# Designing a minibinder against a Selenomonas Gp49-like protein

This site asks a binder to solve two chemical problems at once. A run of acidic side chains needs polar or positively charged partners, while nearby methionines, leucines and aromatic rings offer surface best shielded from water. The target is a Gp49-like PF05973 family protein from Selenomonas, possibly a single domain of it. All structures and binding effects described here were computed, and none was measured.

Target sequence: MNPVYEILMTEEVDDYIASLDEHAMTNKEAKQQLKRLYYQLELLEQLGTRAPKKICRYLRDDLWELRPGDDRIIFFVWQNGTIVLLHTFSKKSQKTPVQEIRTALRKKQQWEKDFSSR

Starting binder: MMKELAREVYADRKRALRILKERGAVRDIQELLRMHRSAMRQLHFGDPDDDSPLEEFRRRLESLAERHPEARDFLDRAYEAIAELAEARREEQ

The predicted pose of the binder on its target:
């Protein structure tokens, strides 16, 4: 099945996935989290921001969050059917802290500067 | 053992990514990340007898190595480690 949205990511989000992948080799909880993440990424590829609210939520300032277990990945919809995963953090409360949103906005601006000449 | 192999895969891939980043190869970086995720997803959750994601990964890595010769050794080592990891998981099953 062909994806509708292309997923790109910052080095930070890639490092998060790499660490989870490594731990999943020997740890059942990490493997379950990795399985959850891949499923949510597949839904994001097919549905974008129409993915179920349990896995994908609007925050503010054109930022969205993906909700794999107790972790969060903040993303935005970029041009031409592209989704960019910007920033990841572990949830410590029900609300996304303002600091994480500010960090994601800074990374969005940097992404747009770095890749605007495509 | 398998955790150590996974660590090697990501270390070599990270060195290759640094080279691609220095060359401004934005699309190639993201292609490498996507294909690597597909291969690892297959390794963790796919049919152990289905080689097609790993074969596709190999083809894409060879194309990247042709475009970026400076990264070739690291790309080849990352592939070899994934192939070794896949073989180890088949033997476990």
């Amino acid at each position: 099945m062909n994806p509708v949205y292309e997923i790109l990511m910052t080095e930070e989000v890639d490092d998060y996935i790499a660490s989870l992948d490594e731990h999943a080799m020997t740890n059942k909880e990490a493997k379950q989290q990795l399985k959850r993440l891949y499923y949510q990424l597949e839904l994001l590829e097919q549905l974008g921001t129409r993915a179920p609210k349990k896995i994908c939520r609007y925050l503010r300032d054109d930022l969205w969050e993906l909700r794999p277990g107790d972790d969060r990945i903040i993303f935005f919809v970029w041009q031409n059917g592209t989704i960019v995963l910007l920033h990841t953090f572990s949830k410590k409360s029900q609300k996304t802290p303002v600091q994480e949103i500010r960090t994601a906005l800074r990374k969005k601006q940097q992404w747009e500067k770095d890749f605007s000449s495509r | 053992m398998m955790k150590e192999l996974a660590r090697e895969v990501y270390a070599d891939r990270k060195r290759a990514l640094r080279i691609l980043k220095e060359r401004g190869a934005v699309r190639d970086i993201q292609e490498l990340l996507r294909m690597h995720r597909s291969a690892m997803r297959q390794l963790h959750f796919g049919d152990p007898d289905d080689d097609s994601p790993l074969e596709e990964f190999r083809r894409r890595l060879e194309s990247l190595a042709e475009r970026h010769p400076e990264a070739r050794d690291f790309l080849d080592r990352a592939y070899e480690a994934i192939a070794e990891l896949a073989e180890a998981r088949r033997e476990e099953q």

The 93-residue binder faced the target mainly with its first two helices. Each step made substitutions in the incumbent, the best design so far, and was judged against it.

## 1. K3H/H44V

Predicted affinity fell with K3H/H44V. The binder's His44, on helix 2, had hydrogen-bonded to the target's Asp21 while lying against Ala24, Met25 and Leu34. Valine kept some nonpolar contact but could not supply that bond. On helix 1, His3 gained a hydrogen bond to the target's Thr26. Losing histidine's dual role at position 44 may have been the cost, though the substitutions were not separated.

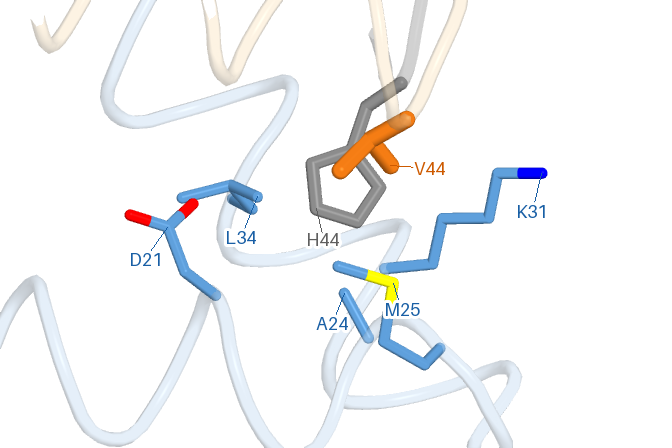
H44V near target Asp21, Met25 and Leu34, with the old side chain gray, the new one orange and target residues blue. Each close-up shows one of several predicted models, with close polar atoms joined by dashes; the text follows the consensus of the predictions, so the two can differ.

## 2. A6R

A6R left predicted affinity about level. Arginine touched the target's Met25, as alanine had, while the binder's Lys3 and Arg7 lost hold of the target's Glu22. This helix 1 position apparently had room for a long side chain but little use for one.

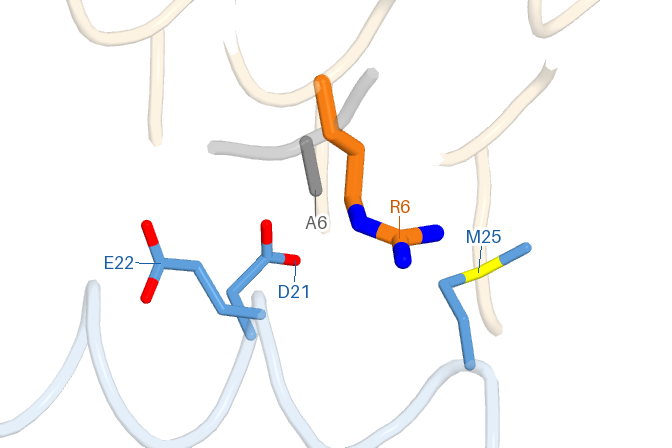
A6R beside target Asp21, Glu22 and Met25.

## 3. L43A/F45M/R89E

L43A/F45M/R89E was predicted to diminish binding. The binder's Phe45, on helix 2, had nestled among the target's Lys31, Leu34, Lys35 and Tyr38, whereas methionine reached only the last two. Ala43 gave up a marginal contact with the target's Met25. Glu89, on helix 4, formed a salt bridge to the target's Lys31, which seemingly could not repay the lost packing.

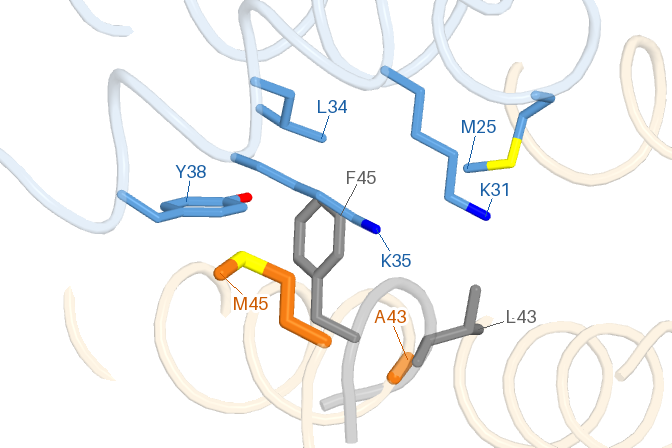
F45M and L43A with target Met25, Lys31, Leu34, Lys35 and Tyr38.

## 4. K3E

Predicted affinity hardly moved with K3E. The binder's lysine had rested on the target's Glu22 and Thr26, and glutamate instead put a like charge near Glu22. Tolerance of this reversal suggested that the tip of helix 1 contributed little.

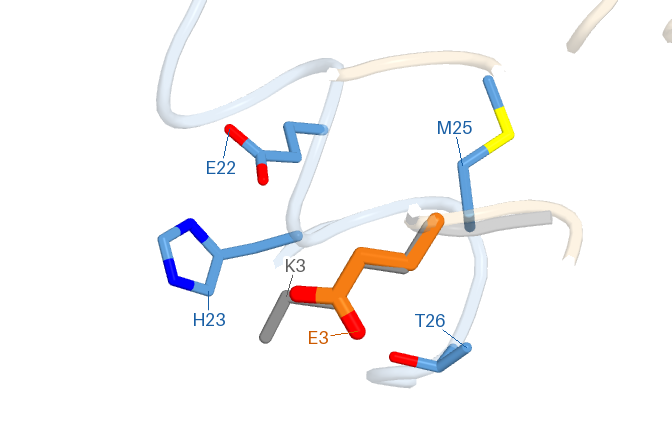
K3E near target Glu22 and Thr26.

## 5. R37L/L85I

With R37L/L85I, predicted affinity fell. On helix 2, Leu37 traded arginine's contact with the target's Met9 for one with Tyr38, while Ile85 preserved leucine's contact with Met25. The binder's Gln30 also lost its hydrogen bond to the target's Met9 backbone, and two other helix 2 contacts vanished, suggesting a loosening along that helix.

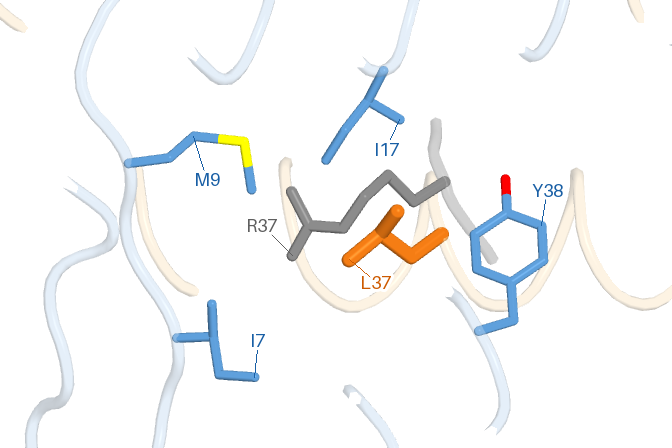
R37L among target Met9, Ile17 and Tyr38.

## 6. K3Y

K3Y made no appreciable difference to predicted affinity. Tyrosine kept lysine's contact with the target's Glu22 and exchanged Thr26 for His23. Basic, acidic and aromatic residues had now served about equally at this binder position.

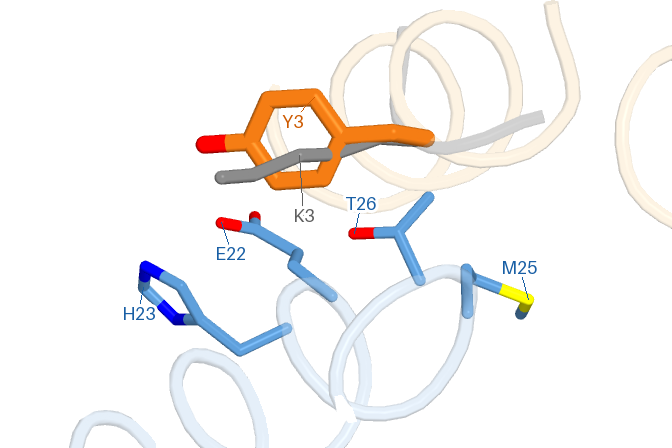
K3Y beside target Glu22, His23 and Thr26.

## 7. V26P

V26P was predicted to boost binding, and it became the incumbent. Valine and proline both leaned on the target's Phe115, so the contacts did not explain the gain. Proline suits the first turn of a helix and may have steadied the start of helix 2.

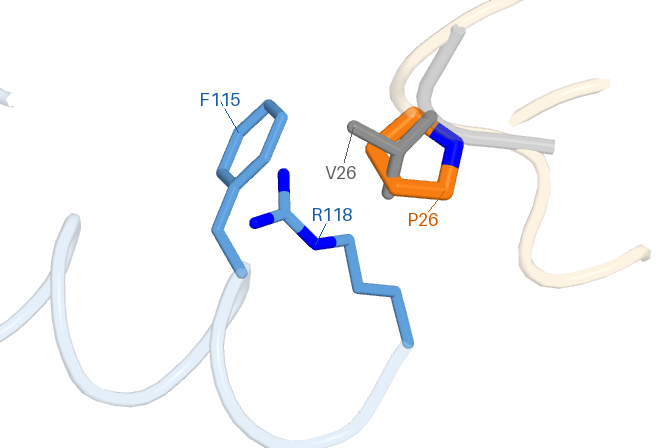
V26P next to target Phe115 and Arg118.

## 8. K21R/H44N

Predicted affinity dropped with K21R/H44N. On helix 1, Arg21 turned lysine's glancing contact with the target's Glu11 into a salt bridge. The binder's Asn44 kept the hydrogen bond to the target's Asp21 but lost histidine's packing against Ala24, Met25 and Leu34. Together with step 1, this suggested that position 44 needed both polarity and a ring's broad surface.

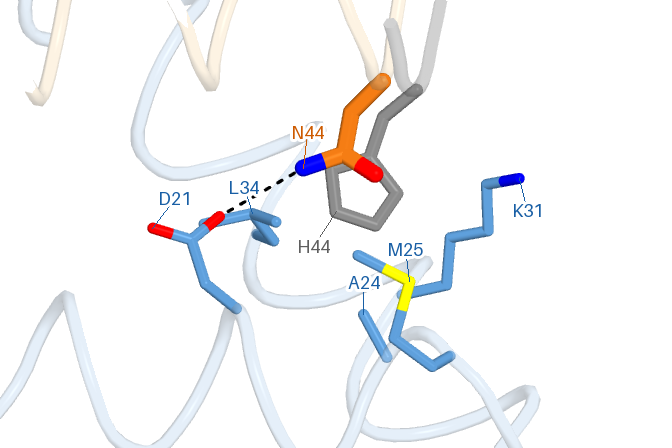
H44N with target Asp21, Ala24, Met25 and Leu34.

## 9. R7K/L33M/M40F

R7K/L33M/M40F raised predicted affinity, and all three were carried forward. In the middle of helix 2, Phe40 extended methionine's contact with the target's Asp21 to Met25. Met33 added the target's Glu11 to leucine's contact with Asp14, while Lys7 still touched Glu22 but without arginine's salt bridge. The binder's His44 moved its hydrogen bond to the target's Asp21 backbone. Broader packing plausibly helped, although no single substitution could be credited.

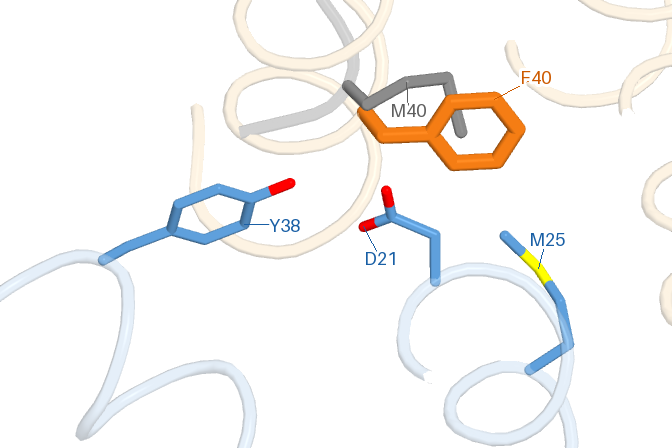
M40F near target Asp21, Met25 and Tyr38.

## 10. K7R/D28E/F40I

K7R/D28E/F40I was predicted to diminish binding. The binder's Arg7 restored the salt bridge to the target's Glu22, and Glu28 only grazed Arg118. Ile40 still met the target's Asp21 but no longer reached Met25. The flat ring may have fitted better than a branched side chain, by more than the salt bridge could offset.

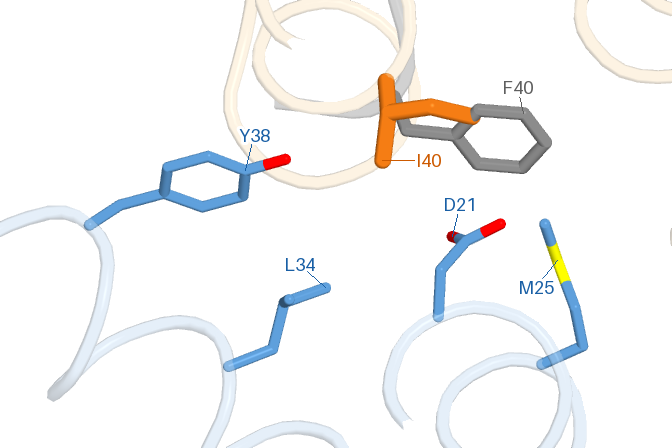
F40I with target Asp21, Met25, Leu34 and Tyr38.

## 11. A6R/R13Q/R37K

A fall in predicted affinity followed A6R/R13Q/R37K. On helix 1, Gln13 surrendered arginine's salt bridge to the target's Asp14. Lys37 formed its own bridge to that aspartate and kept arginine's contacts with the target's Met9 and Ile17, while Arg6 paired with Asp21. However, the binder's Phe40 and Leu85 both left the target's Met25. Once again, new ion pairs apparently failed to make up for lost packing.

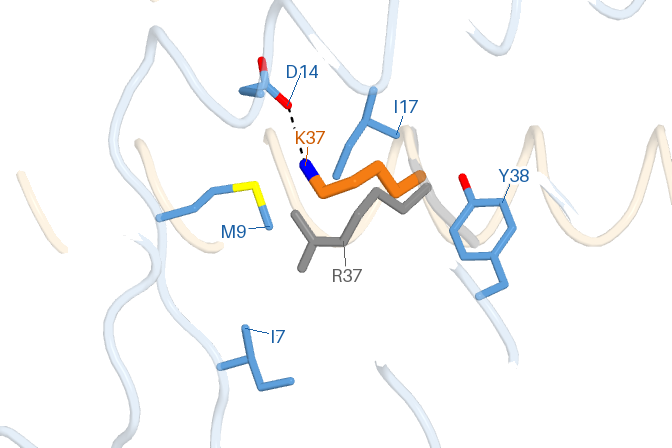
R37K among target Met9, Asp14, Ile17 and Tyr38.

## 12. K21R/I29M

Predicted affinity rose with K21R/I29M, giving a new incumbent. The binder's Lys21 by now had a salt bridge to the target's Glu11, and arginine kept it while adding packing. Met29, on helix 2, reached the same glutamate, where isoleucine had made no lasting contact. Enclosing Glu11 from two helices may have helped. The result also pointed to H44N as the likelier liability in step 8.

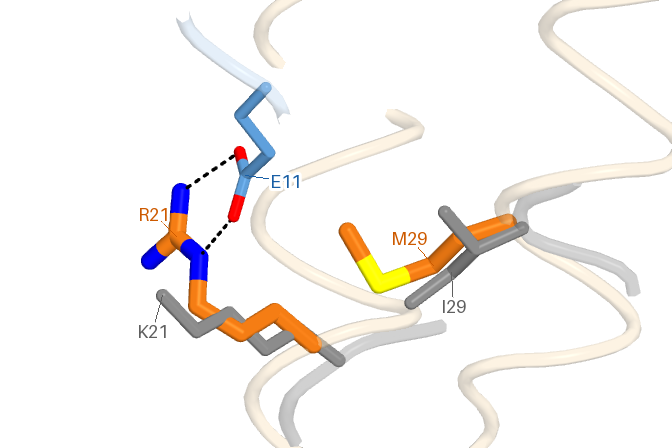
K21R and I29M around target Glu11.

## 13. D49N

D49N left predicted affinity essentially unchanged. Neither side chain made a lasting target contact from this binder loop, so removing the charge presumably mattered little.

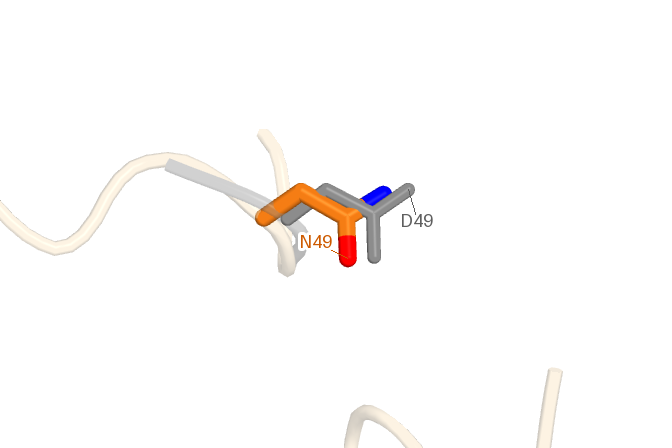
D49N, with no target residue close enough to be drawn.

## 14. R23Q/R34N/F40V

Predicted affinity fell sharply with R23Q/R34N/F40V. On helix 2, Asn34 lost arginine's salt bridge to the target's Glu6. Val40 touched the target's Asp21 and Tyr38, but with far less bulk than phenylalanine, and position 23 stayed off the interface. Helix 1 also shed contacts with the target's Asp15, Ala18 and Ser19. The lost bridge and the smaller side chain could both have contributed.

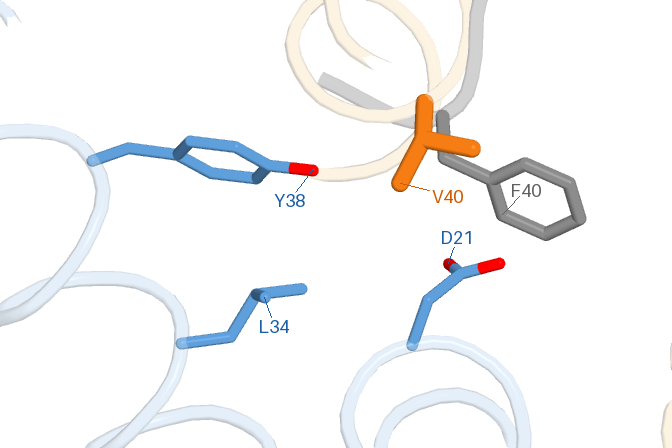
F40V near target Asp21, Leu34 and Tyr38.

## 15. V9A/Y10N/D12A

V9A/Y10N/D12A had little effect on predicted affinity, so the incumbent stayed. Binder positions 9 and 12 lacked stable target contacts before and after. Tyr10 had hydrogen-bonded to the target's Asp15 and covered Ala18 and Ser19, whereas asparagine bonded to Glu22 and the Ala18 backbone. One polar arrangement seemingly stood in for another.

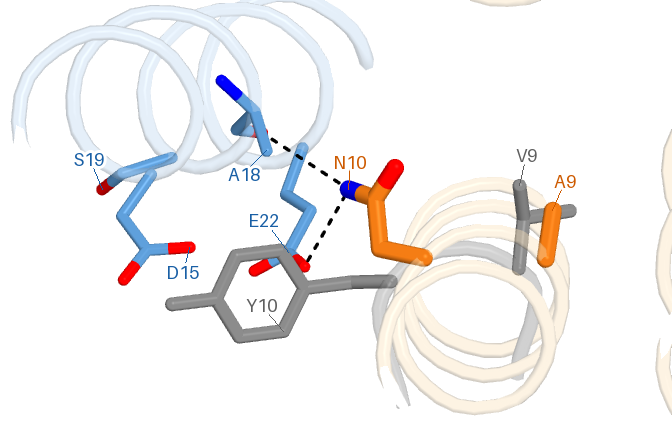
Y10N and V9A with target Asp15, Ala18, Ser19 and Glu22.

## 16. Q30F/M33R/L43A

Q30F/M33R/L43A was predicted to diminish binding greatly. The binder's Phe30 added contacts with the target's Trp111 and Phe115 but forfeited glutamine's hydrogen bond to the Met9 backbone. Arg33 bonded to that backbone and paired with the target's Asp14, while losing methionine's contact with Glu11. Ala43 no longer reached the target's Met25. With so many compensating contacts, the size of the fall was hard to explain, though the original residues may simply have fitted more closely.

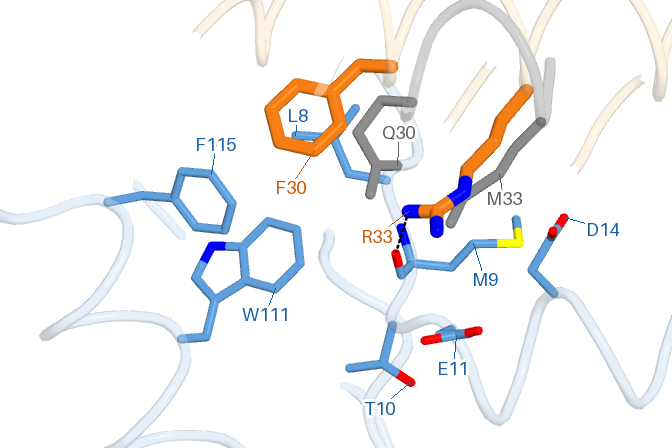
Q30F and M33R among target Leu8, Met9, Glu11, Asp14, Trp111 and Phe115.

## 17. R13L/P26F/R41L

R13L/P26F/R41L lowered predicted affinity. The binder's Leu13 lost arginine's salt bridge to the target's Asp14 and its contact with Ala18. Phe26 touched the target's Asp114 as well as Phe115, and Leu41 kept arginine's contact with Tyr38. Losing the charge at position 13 and the proline favored in step 7 were both plausible causes.

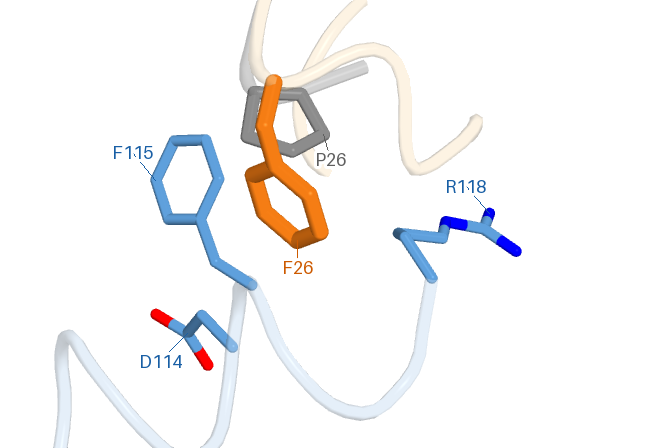
P26F beside target Asp114, Phe115 and Arg118.

## 18. R23Y/F40L

Predicted affinity declined with R23Y/F40L. Binder position 23 remained clear of the target, and Leu40 touched the target's Asp21 just as phenylalanine had. Helix 1 contacts shifted, with the binder's Tyr10 moving from the target's Asp15 to Asp21. The local contacts offered no clear explanation, but every step that removed Phe40 had fared worse.

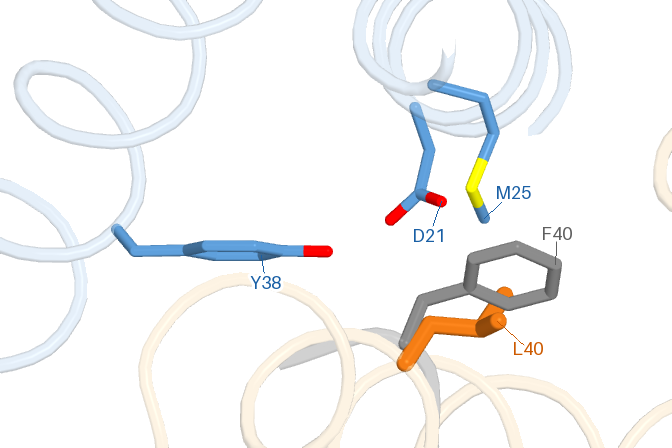
F40L near target Asp21, Met25 and Tyr38.

## The final design

The best design came from step 12 and carried R7K/K21R/V26P/I29M/L33M/M40F. Its predicted affinity was far above that of the starting binder, and its interface was modelled with confidence.

Final binder: MMKELAKEVYADRKRALRILRERGAPRDMQELMRMHRSAFRQLHFGDPDDDSPLEEFRRRLESLAERHPEARDFLDRAYEAIAELAEARREEQ

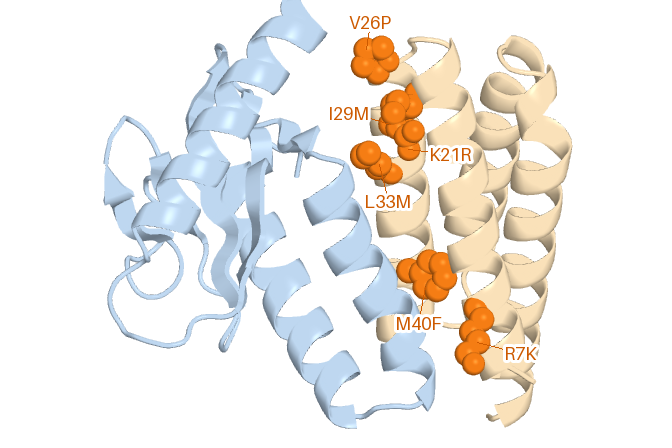
The final complex, with the target pale blue, the binder pale orange and side chains that differ from the start as orange spheres.

## What this target wants

The predictions favored a closely packed helix 2. That meant Phe40 against the target's Asp21, His44 combining a hydrogen bond with packing on Ala24, Met25 and Leu34, and Phe45 among Lys31, Leu34, Lys35 and Tyr38. They also favored Pro26 beside the target's Phe115, the only gain traced to a single substitution, and Gln30 bonded to the target's Met9 backbone.

Along the acidic stretch, the preferred design used long side chains. The binder's Arg13, Arg21 and Arg34 paired with the target's Asp14, Glu11 and Glu6, respectively. Its Met29 and Met33 lay against Glu11, and its Arg37 against Met9 and Ile17. Binder positions 3, 6, 9, 10, 12 and 49 tolerated change.

Although most evidence came from grouped substitutions, the predictions argued against replacing the rings at 40, 44 and 45, neutralizing Arg13, or giving up packing to gain a salt bridge.